Mutating an antibody Fv against a Flavobacteriales sorting-domain protein

The target is a secretion system C-terminal sorting domain-containing protein from Flavobacteriales, or possibly one domain of it.

Target sequence: MKHFILFISFLIFTLGTASAQSRFDQDKGSISIYPNPTSATFTIKFDNPSKASSVSIYSIIGNEVMSKKLDGSSKMNFNVQGLKKGKYIVRVFNEDGTTETQSLIKN

Starting antibody Fv: VH: QVQLVQSGAEVKKPGASVKVSCKASGYTSAHDVINWVRQAPGQGLEWMGDIKDANGDTQYDKKFQGRVTMTRDTSISTAYMELSRLRSDDTAVYYCARSVRRGDKPATLLVWGQGTTVTVSS VL: DIQMTQSPSFLSASVGDRVTITCRASQGIDIFLAWYQQKPEKAPKRLIYAARFLASGVPSRFSGSGSGTEFTLTISSLQPEDFATYYCQQYRSYPLTFGQGTKLEIK

Co-folded model of the target and the binder:
Amino acid sequence: MKHFILFISFLIFTLGTASAQSRFDQDKGSISIYPNPTSATFTIKFDNPSKASSVSIYSIIGNEVMSKKLDGSSKMNFNVQGLKKGKYIVRVFNEDGTTETQSLIKN
Amino acid sequence: QVQLVQSGAEVKKPGASVKVSCKASGYTSAHDVINWVRQAPGQGLEWMGDIKDANGDTQYDKKFQGRVTMTRDTSISTAYMELSRLRSDDTAVYYCARSVRRGDKPATLLVWGQGTTVTVSS
Amino acid sequence: DIQMTQSPSFLSASVGDRVTITCRASQGIDIFLAWYQQKPEKAPKRLIYAARFLASGVPSRFSGSGSGTEFTLTISSLQPEDFATYYCQQYRSYPLTFGQGTKLEIK
């Protein structure tokens, strides 16, 4: 429940204050998520794929709904057909201990 | 690929200071952070502080505030930890360890130096 | 400061045993927990980051779990080379703090 509250507060702040800059990810290059919104699949493109190790997708209430170990590719595709419509949080874990966070909208 | 090589063992008297060096070899980055961790004989690990490679900013554990100084010389990729007013209970192995800057938060320790034994005895 | 409490402090087990070490944080640390292995007269080596992801080169018999305040390190089938002391460490906030360590002896 704490993580859900934190994500909600972060999302509201980001939408309302133009703090959409990747401040939580500023120690590394950015990732790109597309298409977003998505109806079925999305792709993550990594600036430095050898450092990214895994991806988790969370519902806005904080439940982890998907997790995938990365294979070192610069792009990876994710099938989210089974997810309900709504907003999700994508968290990328890097082996150096840094994390990157993006929102995903599922139609 | 990054290695951390520390200076050799030191024997000091109470009241003296010791300065331990930690040289990074291989690729380094402005995002690097050098942490210092000590371990007294038969004891656990104790974080002392860190220094940011990019700007030299430091964060110290309050236990060492006032006795520890962390510096770096970016021209030779070397970080230093100096501990003053040594006591016998400062006898320990002192490690440097590399992390990657995570904004204003600490990070996991990726690569460790071999350790430097400092013995403080009368 | 966030205190980290490990249990047990000392553990004796046989080759092939399943071993579990626990670590409790005095405050919520999300997933920002690492596990280290230290063999006698050697520097620590990182095993696990972000509570559950294996560092490069770490054997798959090691696994981590937990979030919030309760975390575990599991060795699924103990090997002779796993004789070491194990430390958890939170990296959610300054100062960095370690558990007191768990010394694992192989019989």

The site combines strand residues, including S53, S54, R91, F93 and G97 to E100, with loop residues such as the acidic E64, E95 and D96. Antibody residues carry H: (heavy chain) or L: (light chain), and target residues have no prefix. Numbering runs sequentially along each chain.

All structures and binding changes here are computed predictions, with no measurement behind them. Each mutant is built on and compared with the baseline, the best design so far.

1. H:L110I + L:R52K. H:L110 rests against D96, while L:R52 in CDR-L2 hydrogen-bonds to S56 and forms a salt bridge with E64. After these mutations, affinity will probably stay about the same, so the baseline stands. Isoleucine keeps the D96 contact, but lysine only grazes E64 and S67, suggesting that the arginine's polar contacts add little net benefit.

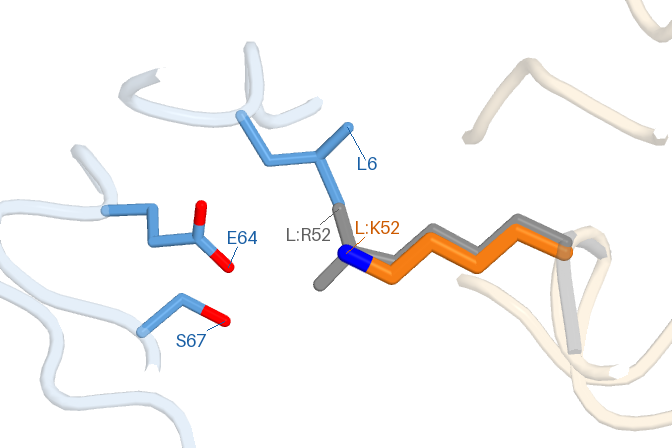
L:R52K near E64 and S67, with the old side chain gray, the new one orange and target residues blue. Dashes in these pictures mark polar contacts in a single prediction; the text goes by what most predictions agree on, which may be fewer bonds.

2. H:D53P + L:I31V. H:D53 in CDR-H2 has no stable target contact, and L:I31 in CDR-L1 lies against F93. With this pair, the antibody is predicted to bind far more tightly, and both mutations enter the baseline. Valine still meets F93, proline stays off the target, and a shifted pose brings H:R102 near the like-charged K51. These contacts do not explain the gain; altered loop shape might.

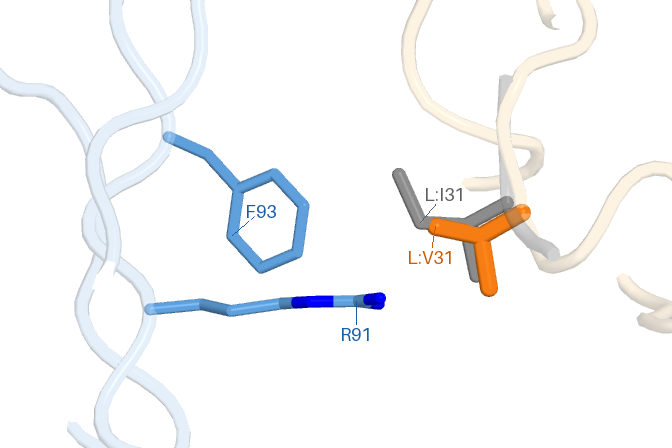
L:I31V beside R91 and F93.

3. H:Y27F + H:T28N. In CDR-H1, H:Y27 brushes R23 and H:T28 has no regular partner. Assessed computationally, the mutant binds about as strongly as the baseline and is set aside. The pose moves, and neither new residue engages the target, so both positions seem peripheral.

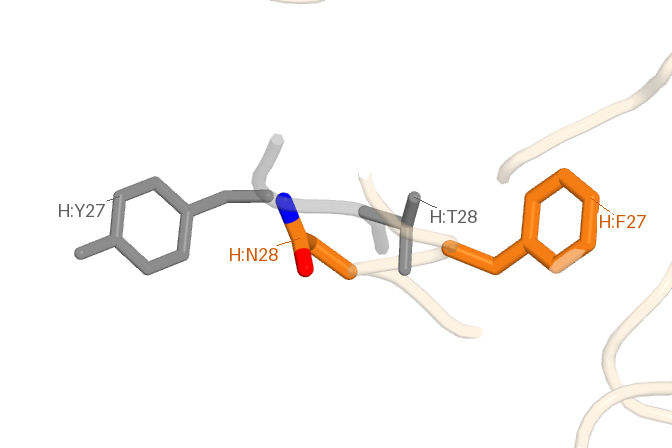
H:Y27F + H:T28N, with no target residue near enough to draw.

4. L:Y49R + L:Y91W. Framework residue L:Y49 hydrogen-bonds to S53 and lies against N94 and E95; L:Y91 in CDR-L3 skims G97. Against the baseline, the pair is predicted to make a far poorer binder. No reliable pose emerges, so the new contacts are unknown. Arginine may fail to replace the flat ring, or tryptophan may crowd G97.

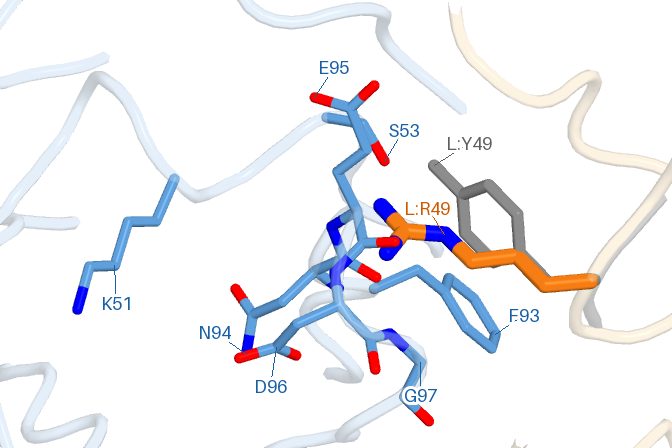
L:Y49R overlaid on the baseline pose, near S53, N94 and E95.

5. H:Y27Q + L:F53W. H:Y27 lightly touches R23, and L:F53 in CDR-L2 sits against S54 and F93. Modelling suggests poorer binding. Glutamine has no lasting contact, while tryptophan keeps both partners, hydrogen-bonds to S54 and reaches K69. The pose shifts, and L:R52 trades S56 for S67. The larger ring may displace the loop despite making additional contacts.

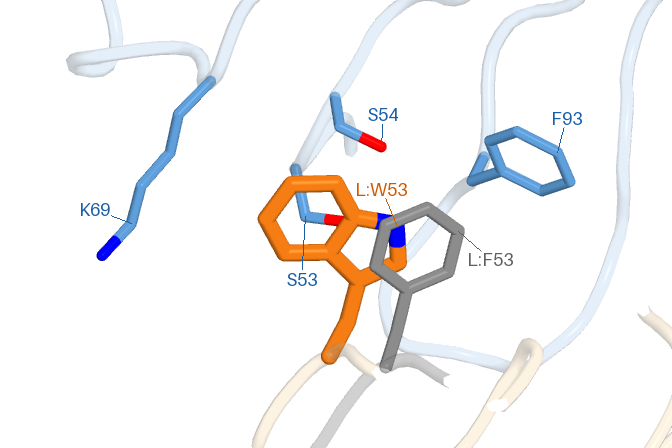
L:F53W among S53, S54, K69 and F93.

6. H:A30M + L:A50V. H:A30 in CDR-H1 lacks a consistent contact, whereas L:A50 in CDR-L2 abuts F93. With these mutations, affinity will probably decrease. Methionine remains unengaged and valine still meets F93. L:F32 gains R91, but L:Y49 loses N94 and L:R52 loses S56. Valine's branching plausibly pushes the light chain into this altered pose.

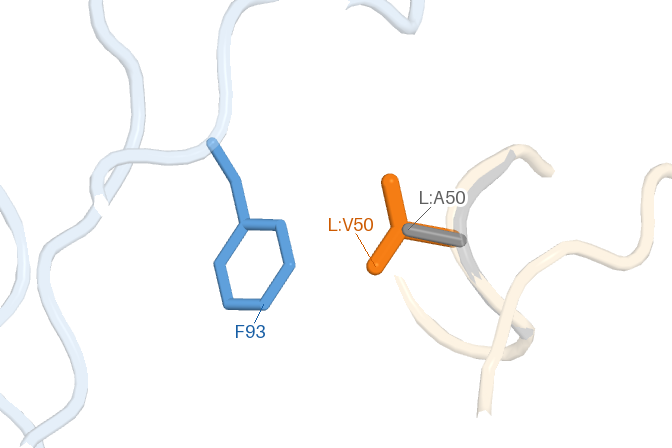
L:A50V next to F93.

7. H:H31D + L:D30Y. H:H31 in CDR-H1 has no settled partner, while L:D30 in CDR-L1 forms a salt bridge with R91. In the model, this antibody appears to bind less tightly. Neither new residue holds the target, although H:K105 reaches D27 as the pose moves. Losing the charge pair with R91 is the likeliest cost.

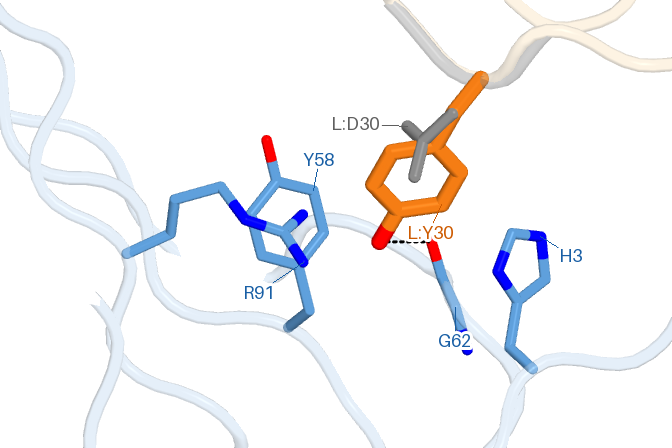
L:D30Y with Y58, G62 and R91.

8. H:T108A + L:Y91A. H:T108 in CDR-H3 grazes D96 and G97, and L:Y91 also brushes G97. The mutant is computed to bind less strongly than the baseline. Neither alanine maintains a contact, and L:Y49 slips off N94. The larger side chains may help seat the antibody despite touching the target so lightly.

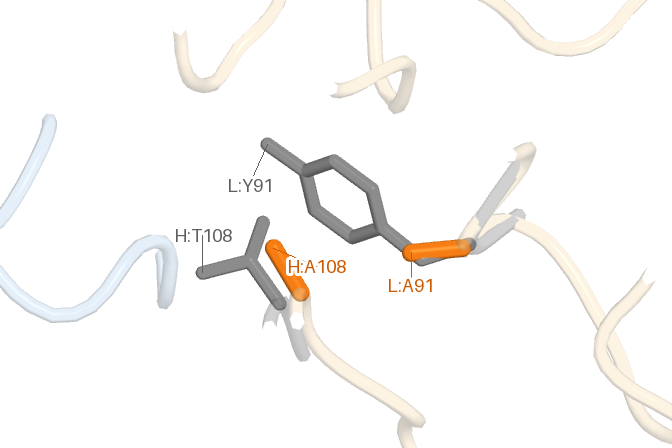
H:T108A + L:Y91A, with no target residue in drawing range.

9. H:H31W + L:S56Y. H:H31 has no persistent contact, and L:S56 in CDR-L2 makes a backbone hydrogen bond to E95. The pair is predicted to leave the antibody a far poorer binder. The pose is too uncertain to show contacts, though either bulky ring could obstruct docking.

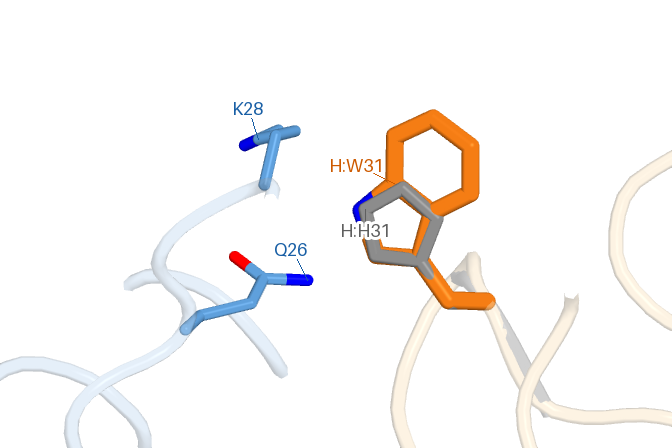
H:H31W overlaid on the baseline pose, near Q26 and K28.

10. H:A30T + H:R102Y. H:A30 is unengaged; H:R102 in CDR-H3 forms a salt bridge with D96 and contacts T98, but lies near the positive K51. Modelling suggests essentially unchanged binding, and the baseline stays. Threonine finds no partner, while tyrosine meets Q26 and T98 and hydrogen-bonds to K51. These contacts and the relieved repulsion may offset the lost salt bridge.

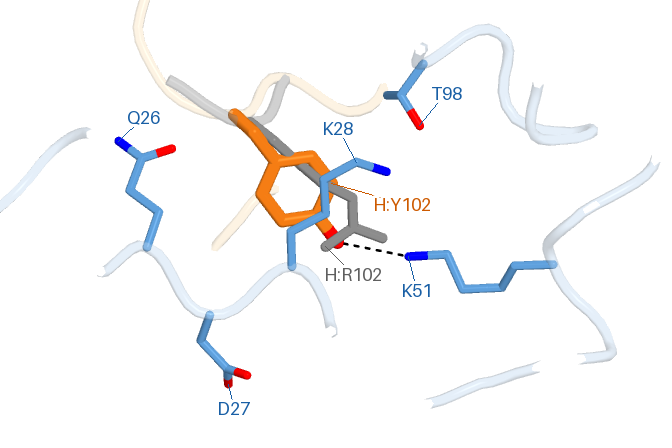
H:R102Y with Q26, K51 and T98.

11. H:N55L + L:S56T. H:N55 in CDR-H2 has no stable contact, and L:S56 bonds to E95 through its backbone. Following these mutations, affinity will probably fall. Leucine stays off the target, threonine keeps the backbone bond and adds another to E95, and the shifted pose separates H:R102 from K51. These seemingly helpful changes leave the loss unexplained.

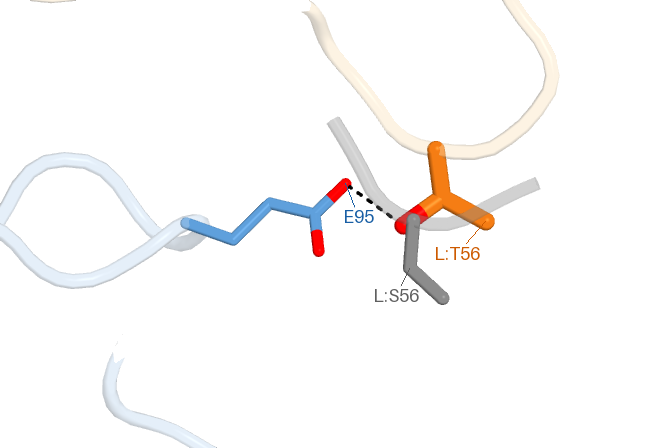
L:S56T beside E95.

12. H:T28S + H:V100K. H:T28 lacks a partner, while H:V100 in CDR-H3 leans on D96 and T98. The modelled antibody appears to bind about as tightly, so neither mutation is kept. Serine is unengaged and lysine retains only D96. In the adjusted pose, H:R102 hydrogen-bonds to T98 and H:A107 rests against it, perhaps compensating.

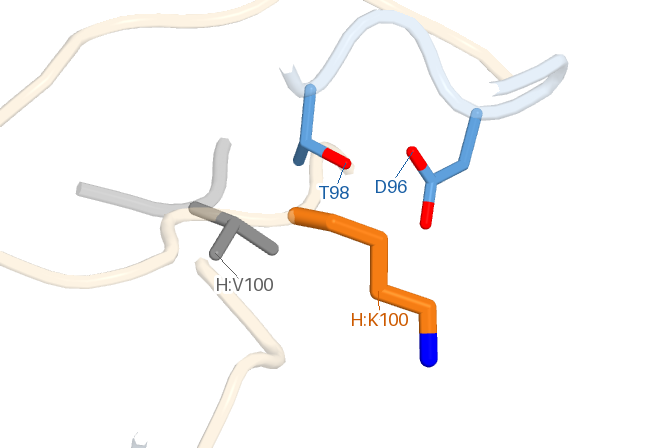
H:V100K with D96 and T98.

13. H:P106L + H:A107S. In CDR-H3, H:P106 makes no lasting contact and H:A107 skims D96, G97 and T98. The mutant is computed to bind more strongly and becomes the baseline. Leucine brushes T98 and serine settles against D96. As the pose shifts, H:K105 hydrogen-bonds to the backbone of T99 and H:T108 to that of D96, while H:V100 and L:V31 lose their packing. Removing proline may free the loop to align with the target's main chain, although neither mutation is tested alone.

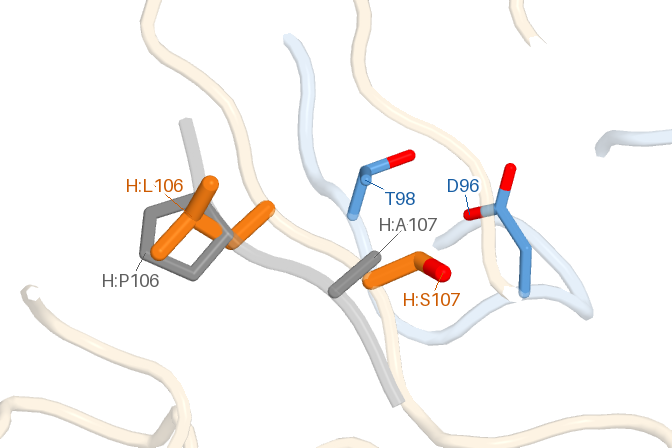
H:P106L + H:A107S near D96 and T98.

14. H:A30P + H:R102Y. H:A30 still has no partner, and H:R102 now lies against D27. Binding is predicted to remain about level with the baseline, which is retained. Proline stays unengaged, tyrosine meets K28, P49 and T98 and hydrogen-bonds to S50, and H:V100 regains D96. Again, tyrosine seems to exchange one set of contacts for another of similar worth.

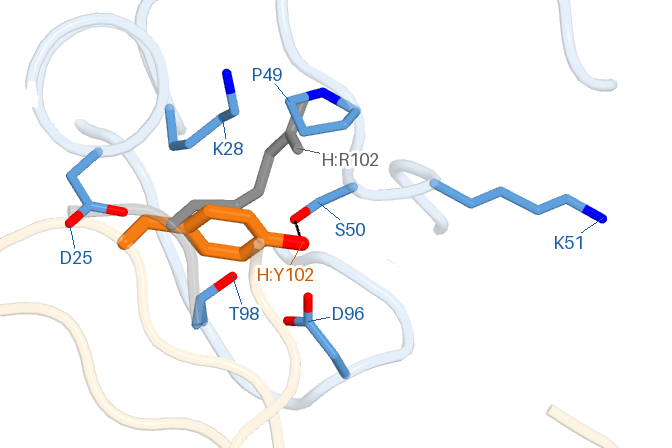
H:R102Y among K28, P49, S50 and T98.

15. H:N55V + L:Y49W. H:N55 has no regular contact; L:Y49 hydrogen-bonds to S53 and presses against E95 and G97. Modelling suggests far poorer binding. Valine reaches F24, and tryptophan keeps the same neighbours without the hydrogen bond. The pose moves, costing H:K105 its bond to T99 and H:T108 its main-chain pairing with D96. The bigger ring, lacking tyrosine's hydroxyl, may unseat both chains.

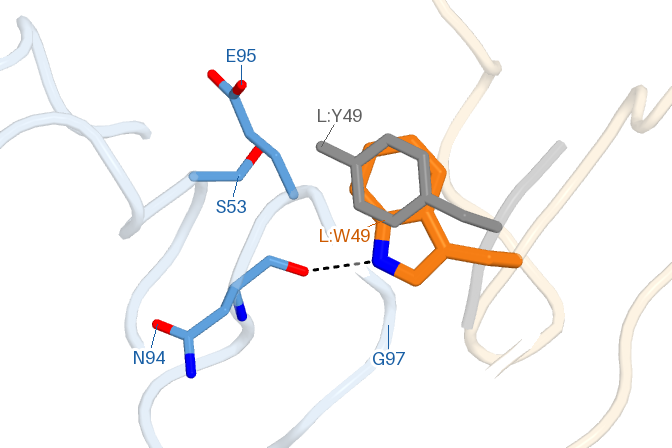
L:Y49W with S53, N94, E95 and G97.

16. H:K105S + L:F53E. H:K105 bonds to the T99 backbone and forms a salt bridge with E100; L:F53 covers S54 and F93. With these mutations, affinity will probably drop. Serine keeps T99 and touches T98 but loses E100. Glutamate hydrogen-bonds to S54 and pairs with K69 but leaves F93, and the shifted H:T108 loses its D96 bonds. The new polar contacts apparently cannot repay those losses.

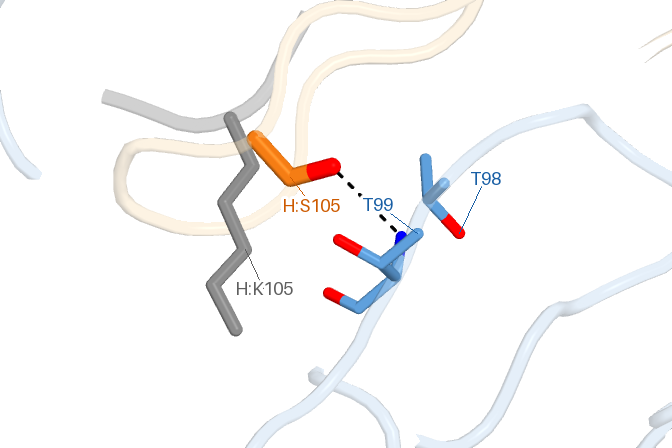
H:K105S beside T98 and T99.

The best design is mutant 13, which carries H:D53P + H:P106L + H:A107S + L:I31V. It is predicted to bind far better than the start, with a confidently modelled interface.

Final sequence: VH: QVQLVQSGAEVKKPGASVKVSCKASGYTSAHDVINWVRQAPGQGLEWMGDIKPANGDTQYDKKFQGRVTMTRDTSISTAYMELSRLRSDDTAVYYCARSVRRGDKLSTLLVWGQGTTVTVSS VL: DIQMTQSPSFLSASVGDRVTITCRASQGIDVFLAWYQQKPEKAPKRLIYAARFLASGVPSRFSGSGSGTEFTLTISSLQPEDFATYYCQQYRSYPLTFGQGTKLEIK

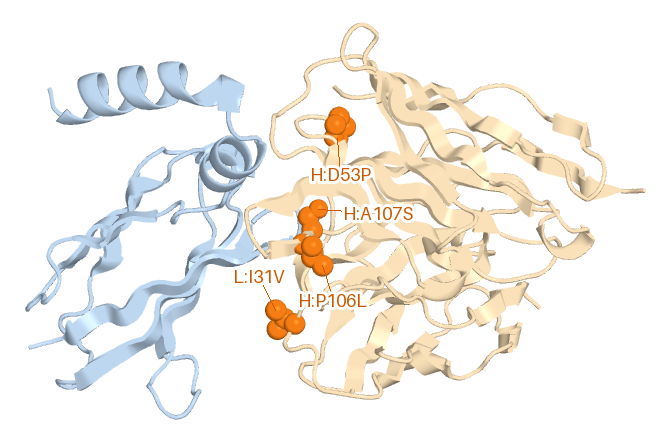
The final complex, with the target pale blue, the antibody pale orange and side chains that differ from the start as orange spheres.

Because mutations come in pairs, preferences at single positions are inferences. The predictions favor a CDR-H3 that follows the target from D96 to E100: lysine at H:105 for T99 and E100, leucine and serine at H:106 and H:107, threonine at H:108 for the D96 backbone, and an aliphatic residue at H:110. They also favor H:P53 together with L:V31.

On the light chain, they favor an acid at L:30 facing R91, tyrosine at L:49 for S53 and E95, tyrosine at L:91 against G97, phenylalanine at L:53 against F93, and small residues at L:50 and L:56. L:F32, L:R46 and L:R52 add contacts with T99, E95 and E64, respectively. H:28, H:100, H:102 and L:52 appear to tolerate the replacements tried.

The predictions argue against adding bulk around F93, replacing either interface tyrosine, or removing the charge opposite R91. Extra contacts offer little when they come at the expense of the antibody's overall fit.